The target was a DUF2023 domain-containing protein from Azomonas macrocytogenes, possibly a single domain of it. Its site combined a helical face (Q106, L109, R110, T113), a strand running from E121 to I125, residues near the N-terminus, and others including Y86 and Y102.

Target sequence: MAQSTYQVKPPAVACFGQYLYEYRKGVRQLFMLTMSPNEAQGMKKRLERESIDCHIQEICPTKVNLYFGRTSCVEVVRAIVNKPLYELTSEEDFILGTLLGYDIQQQCLRFLTRTGRQSQERMVIH

The starting design was a 64-residue minibinder that could not be placed on the target with confidence.

Starting sequence: MEVWLRYIPIRAKVPSGKEVERPVMVIIDAKTGEVLSAEIQGEIEFDMDNPEERKLIEDAVARN

All structures and outcomes here were computed, and none was confirmed by experiment. Every substitution was made in the binder, starting from the running best.

What Y7→F did was greatly boost predicted binding, and this variant became the running best. The binder now settled into a defined pose, with F7, in its first strand, resting against the target's Q106, L109, R110 and T113. Phenylalanine is tyrosine without the hydroxyl, so this patch may welcome a ring but have no good place for a polar tip.

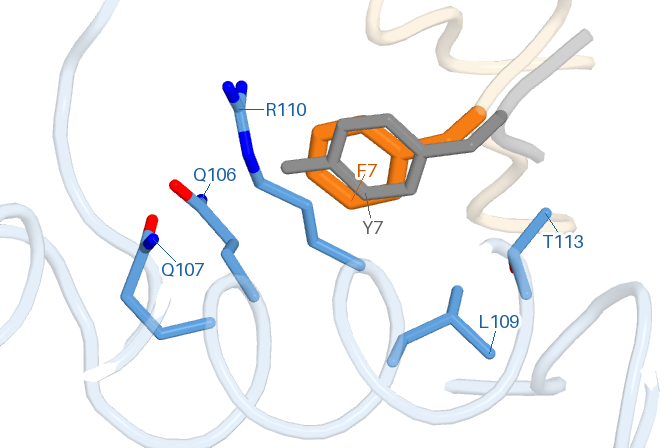
Y7→F beside target Q106, Q107, L109, R110 and T113, with the old side chain gray, the new one orange and the target's residues blue. Dashes in these pictures mark polar contacts in a single prediction; the discussion ignores those that don't recur across predictions.

With L5→Y, the binder was predicted to bind far worse. L5, also in the first strand, had nestled against target Q106, L109 and M123 while making a backbone hydrogen bond with E121. Tyrosine left no reliable pose, perhaps because its long, rigid ring could not fit there.

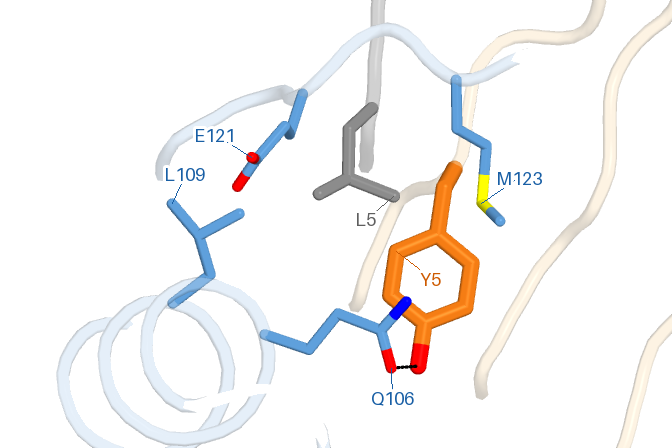
L5→Y with target Q106, L109, E121 and M123.

The next change was G42→W, and the modelled hold became far looser. This loop glycine had hydrogen-bonded through its backbone to target K9. Tryptophan reached a largely hydrophobic group including target M32, L85, L96 and L100, and hydrogen-bonded to Y102. New contacts formed elsewhere too, but binder Q41 lost its bond to target Q106 and binder P15 left target I59. Housing the ring may have strained the rest of the interface.

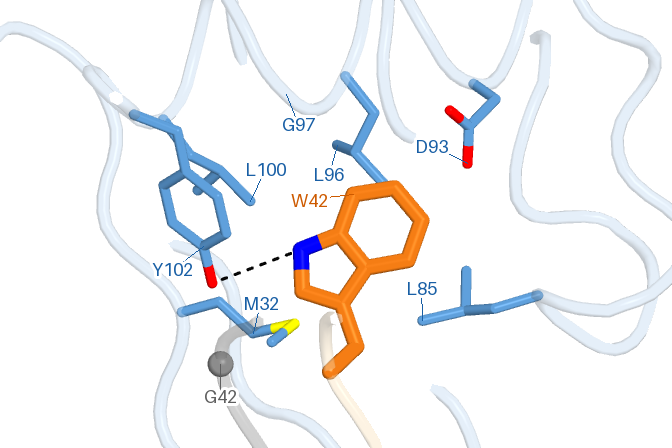
G42→W among target M32, L85, D93, L96, G97, L100 and Y102.

Benchmarked against the running best, E45→R ranked far lower for predicted binding. E45, in the fourth strand, had leaned on target Q7, and with arginine the pose became uncertain. Reversing the charge near target K9 may have introduced repulsion.

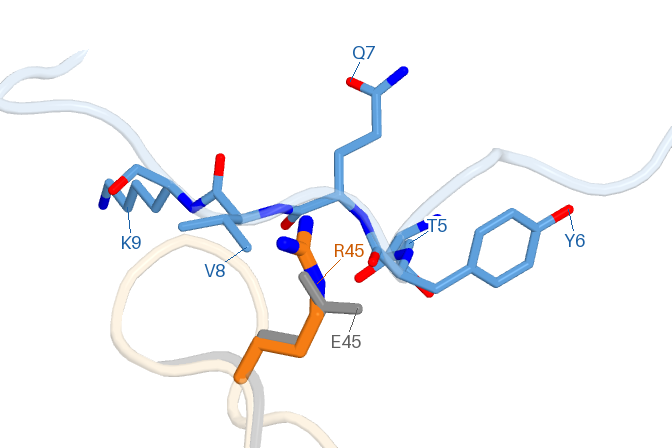
E45→R, laid onto the earlier design's pose, with target T5, Y6, Q7, V8 and K9.

The Q41→N variant, modelled with the target, seemed a much weaker binder. From its loop, Q41 had lain against target Y102 and hydrogen-bonded to Q106 and Q107. Asparagine offers the same amide one carbon closer to the backbone, yet gave no dependable pose, suggesting that reach mattered.

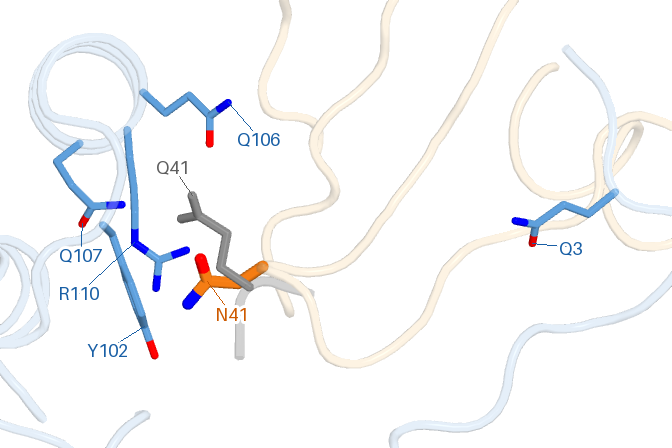
Q41→N with target Q3, Y102, Q106, Q107 and R110.

V20→I/L56→Y raised predicted binding, and both substitutions were carried forward. In the second strand, I20 kept valine's contact with target Y86. In the helix, L56 had lacked a steady partner, whereas Y56 met target M1. Binder I44 also gained target Y6, while binder P15 lost target I59. Larger side chains may have covered more nonpolar surface, but neither substitution could be credited alone.

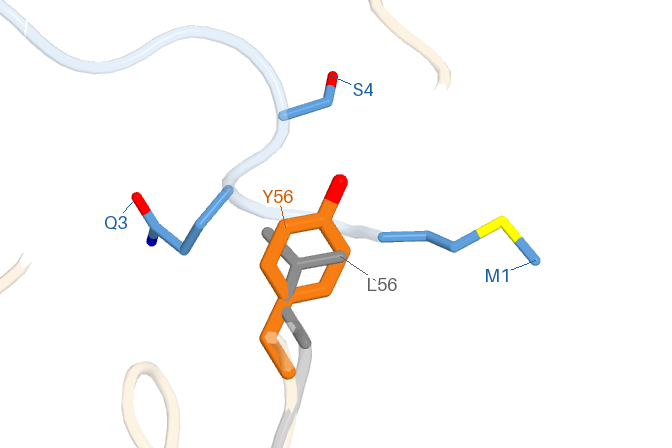
L56→Y near target M1, Q3 and S4.

Making A30→V/I44→T was predicted to leave the binder much worse at binding. Loop position 30 only grazed target R122 before and after, and position 44, in the fourth strand, stayed against target Y6. Threonine may be a poorer partner for that ring, though the unchanged contacts did not reveal which substitution was responsible.

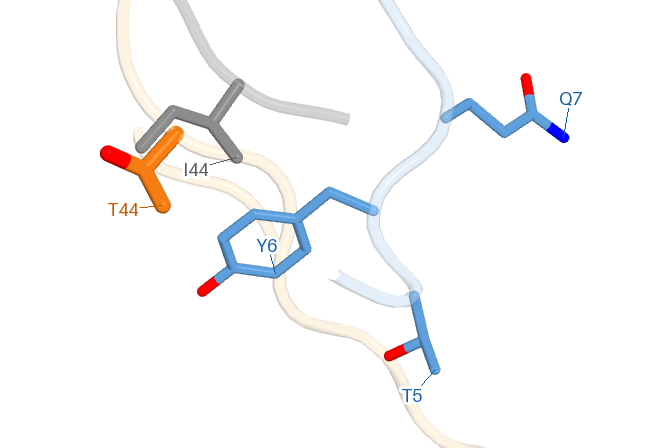
I44→T with target T5, Y6 and Q7.

Then came I10→V, with a far looser computed hold. Neither side chain at this first-strand position touched the target consistently, so the contacts offered no explanation. The missing methyl group might have mattered to the binder's own fold.

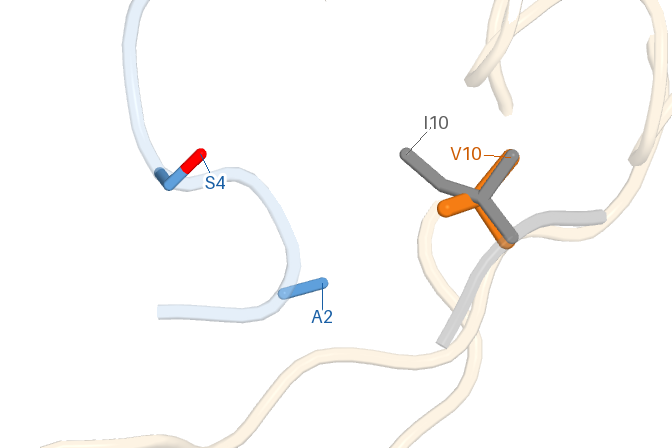
I10→V near target A2 and S4.

R63→I ranked below the running best for predicted binding. Near the end of the binder's helix, neither arginine nor isoleucine had a lasting target contact. However, binder Q41 lost a hydrogen bond that it had been making to target R110, which suggested an indirect effect.

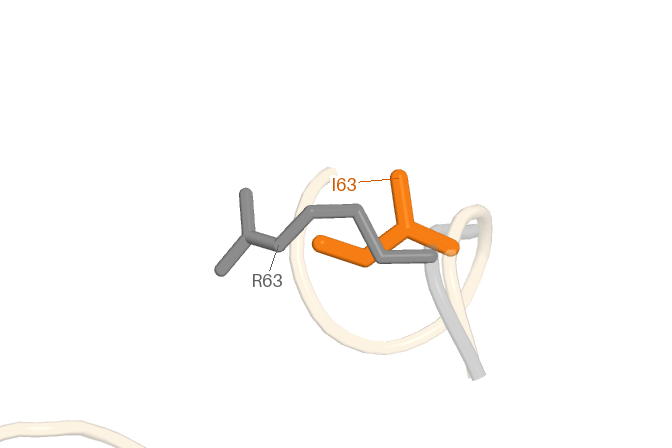
R63→I, with no target residue close enough to be drawn.

In the modelled complex, the F7→S variant looked far weaker. Of the ring's partners, serine kept its packing only with target L109, and made a backbone hydrogen bond to T113. The pose shifted: binder M1 left target I125, binder P15 left target C60, and binder Q41 lost its bond to target Q106. The ring had probably helped position the whole binder.

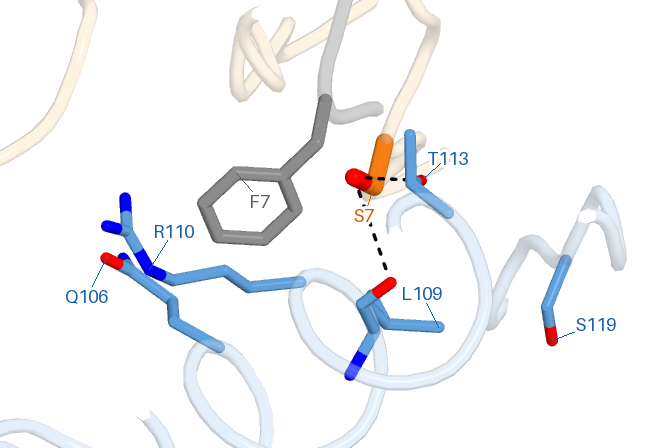
F7→S with target Q106, L109, R110, T113 and S119.

What I10→F/R63→I did was sharply reduce predicted binding. Neither position engaged the target steadily, before or after. Binder P23 gained contact with target R110, while binder Q41 again lost its bond to that arginine. The drop exceeded that for R63→I alone, implying that phenylalanine at position 10 added a cost.

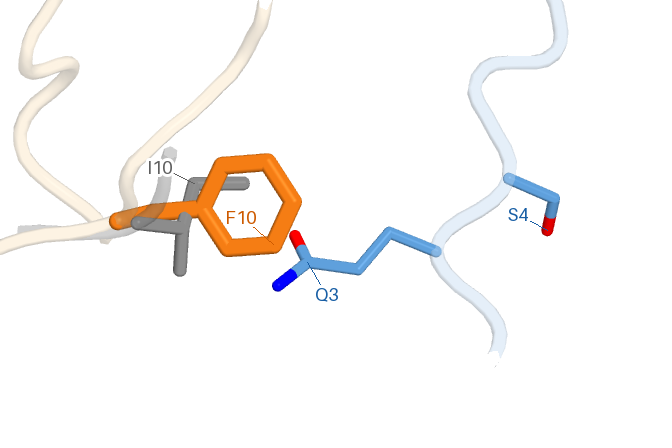
I10→F near target Q3 and S4.

Given I10→F/I44→T, the binder was expected to bind far worse. I10 had had no regular target partner and I44 had rested on target Y6, but the variant could not be placed reliably. Each substitution had already appeared in another unfavorable pair, and their shares could not be separated here.

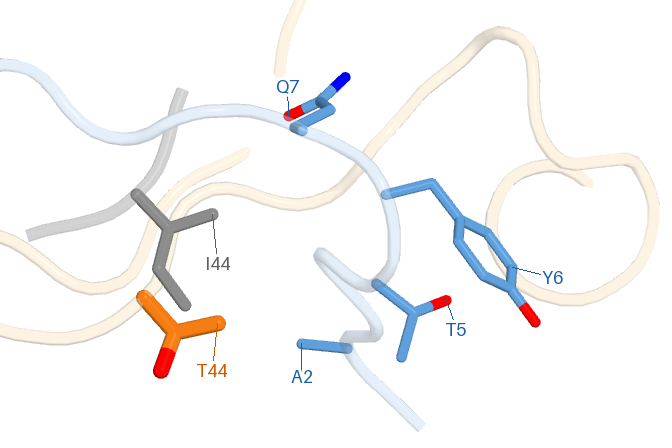
I44→T with target A2, T5, Y6 and Q7.

The change F7→R loosened the predicted hold greatly. The ring's seat on target Q106, L109, R110 and T113 gave way to an uncertain pose. A positive charge beside target R110 was plausibly unwelcome, and with the tyrosine and serine results, this pointed to a need for nonpolar bulk.

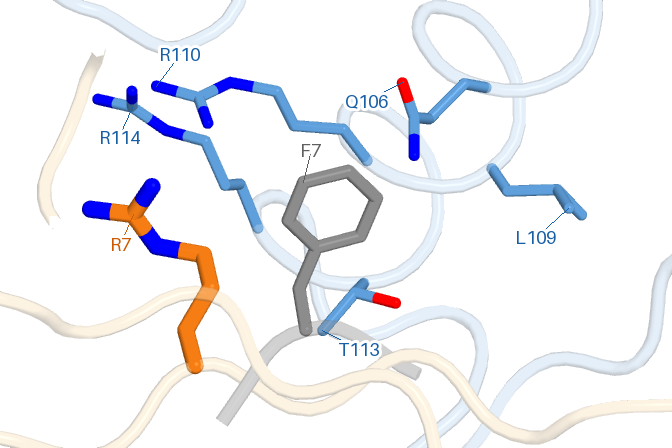
F7→R with target Q106, L109, R110, T113 and R114.

Set against the running best, E45→W placed far lower in computed binding. Glutamate had by now only brushed target K9, whereas tryptophan pressed against it. Both replacements tried here removed a negative charge and added bulk, and either could have outweighed the extra contact.

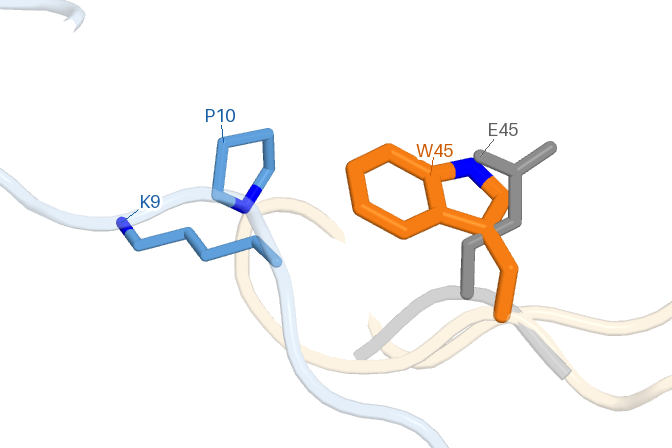
E45→W with target K9 and P10.

Modelled in complex, the L5→A variant appeared to bind much more weakly. Alanine kept the backbone bond with target E121 and the contact with M123, but no longer reached Q106 or L109. Binder Q41 also lost its bond to target R110. With both a larger and a smaller residue faring badly, leucine seemed well sized for this space.

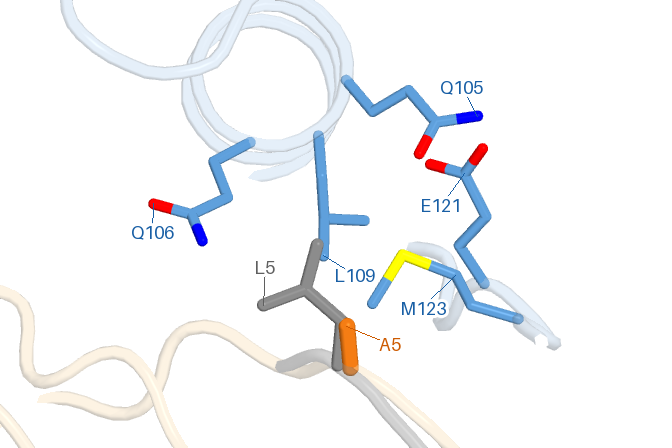
L5→A with target Q105, Q106, L109, E121 and M123.

G42→F/E43→V cut predicted binding steeply. G42 had lightly touched target M32 and Y102, and E43, in the fourth strand, had skimmed target Q7, V8 and K9. The variant had no trustworthy pose. A ring at position 42 echoed the tryptophan result, although removing an acid near target K9 could also have contributed.

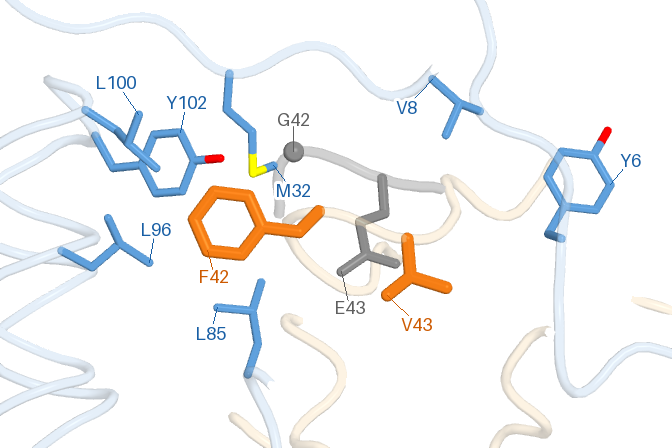
G42→F/E43→V, laid onto the earlier design's pose, with target Y6, V8, M32, L85, L96, L100 and Y102.

With R6→L/Y56→L, the binder was predicted to bind far less well. In the first strand, leucine kept arginine's contact with target Q120. In the helix, the return to leucine traded contact with target M1 for a faint touch on Q3. This fitted a useful role for Y56 without isolating it.

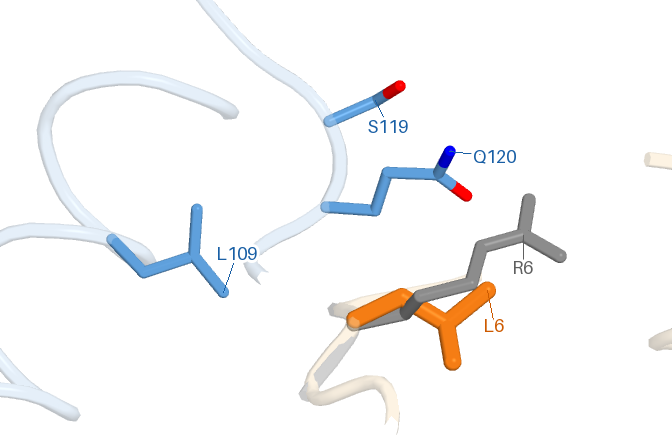
R6→L with target L109, S119 and Q120.

The best design overall was Y7→F/V20→I/L56→Y, which had a confidently modelled interface and far better predicted binding than the start.

Final sequence: MEVWLRFIPIRAKVPSGKEIERPVMVIIDAKTGEVLSAEIQGEIEFDMDNPEERKYIEDAVARN

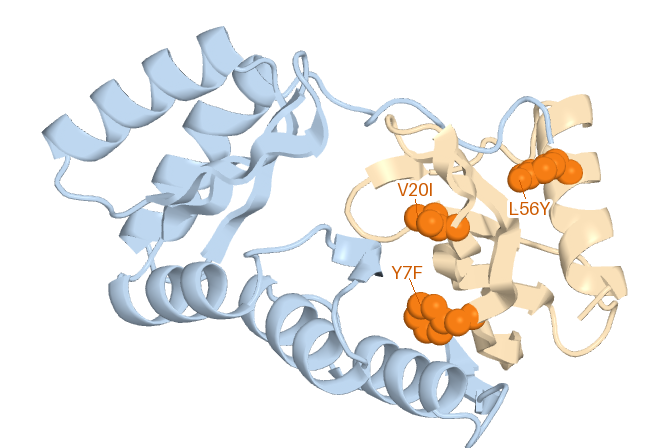
The whole final complex, with the target pale blue, the binder pale orange and the side chains that differ from the start as orange spheres.

For this target, the predictions favored a binder strand paired with the target's own, with backbone hydrogen bonds from binder M1, V3 and L5 to target I125, M123 and E121, and a salt bridge from binder E2 to target R122. That strand needed a medium-sized aliphatic leucine at position 5 and a nonpolar phenylalanine ring at position 7, both against the helix bearing target L109. Binder position 41 did best with glutamine, long enough to bond with target Q106, Q107 and R110. Around this core, the favored design set binder V14 and I20 on target Y86, I44 on target Y6, and Y56 on target M1, though their individual contributions were not established.

The predictions argued against polar or charged residues at binder position 7, resizing position 5, shortening Q41, or replacing G42 or E45 with something bulky, even where that added contacts. They also favored keeping binder I10 and R63, although neither steadily touched the target.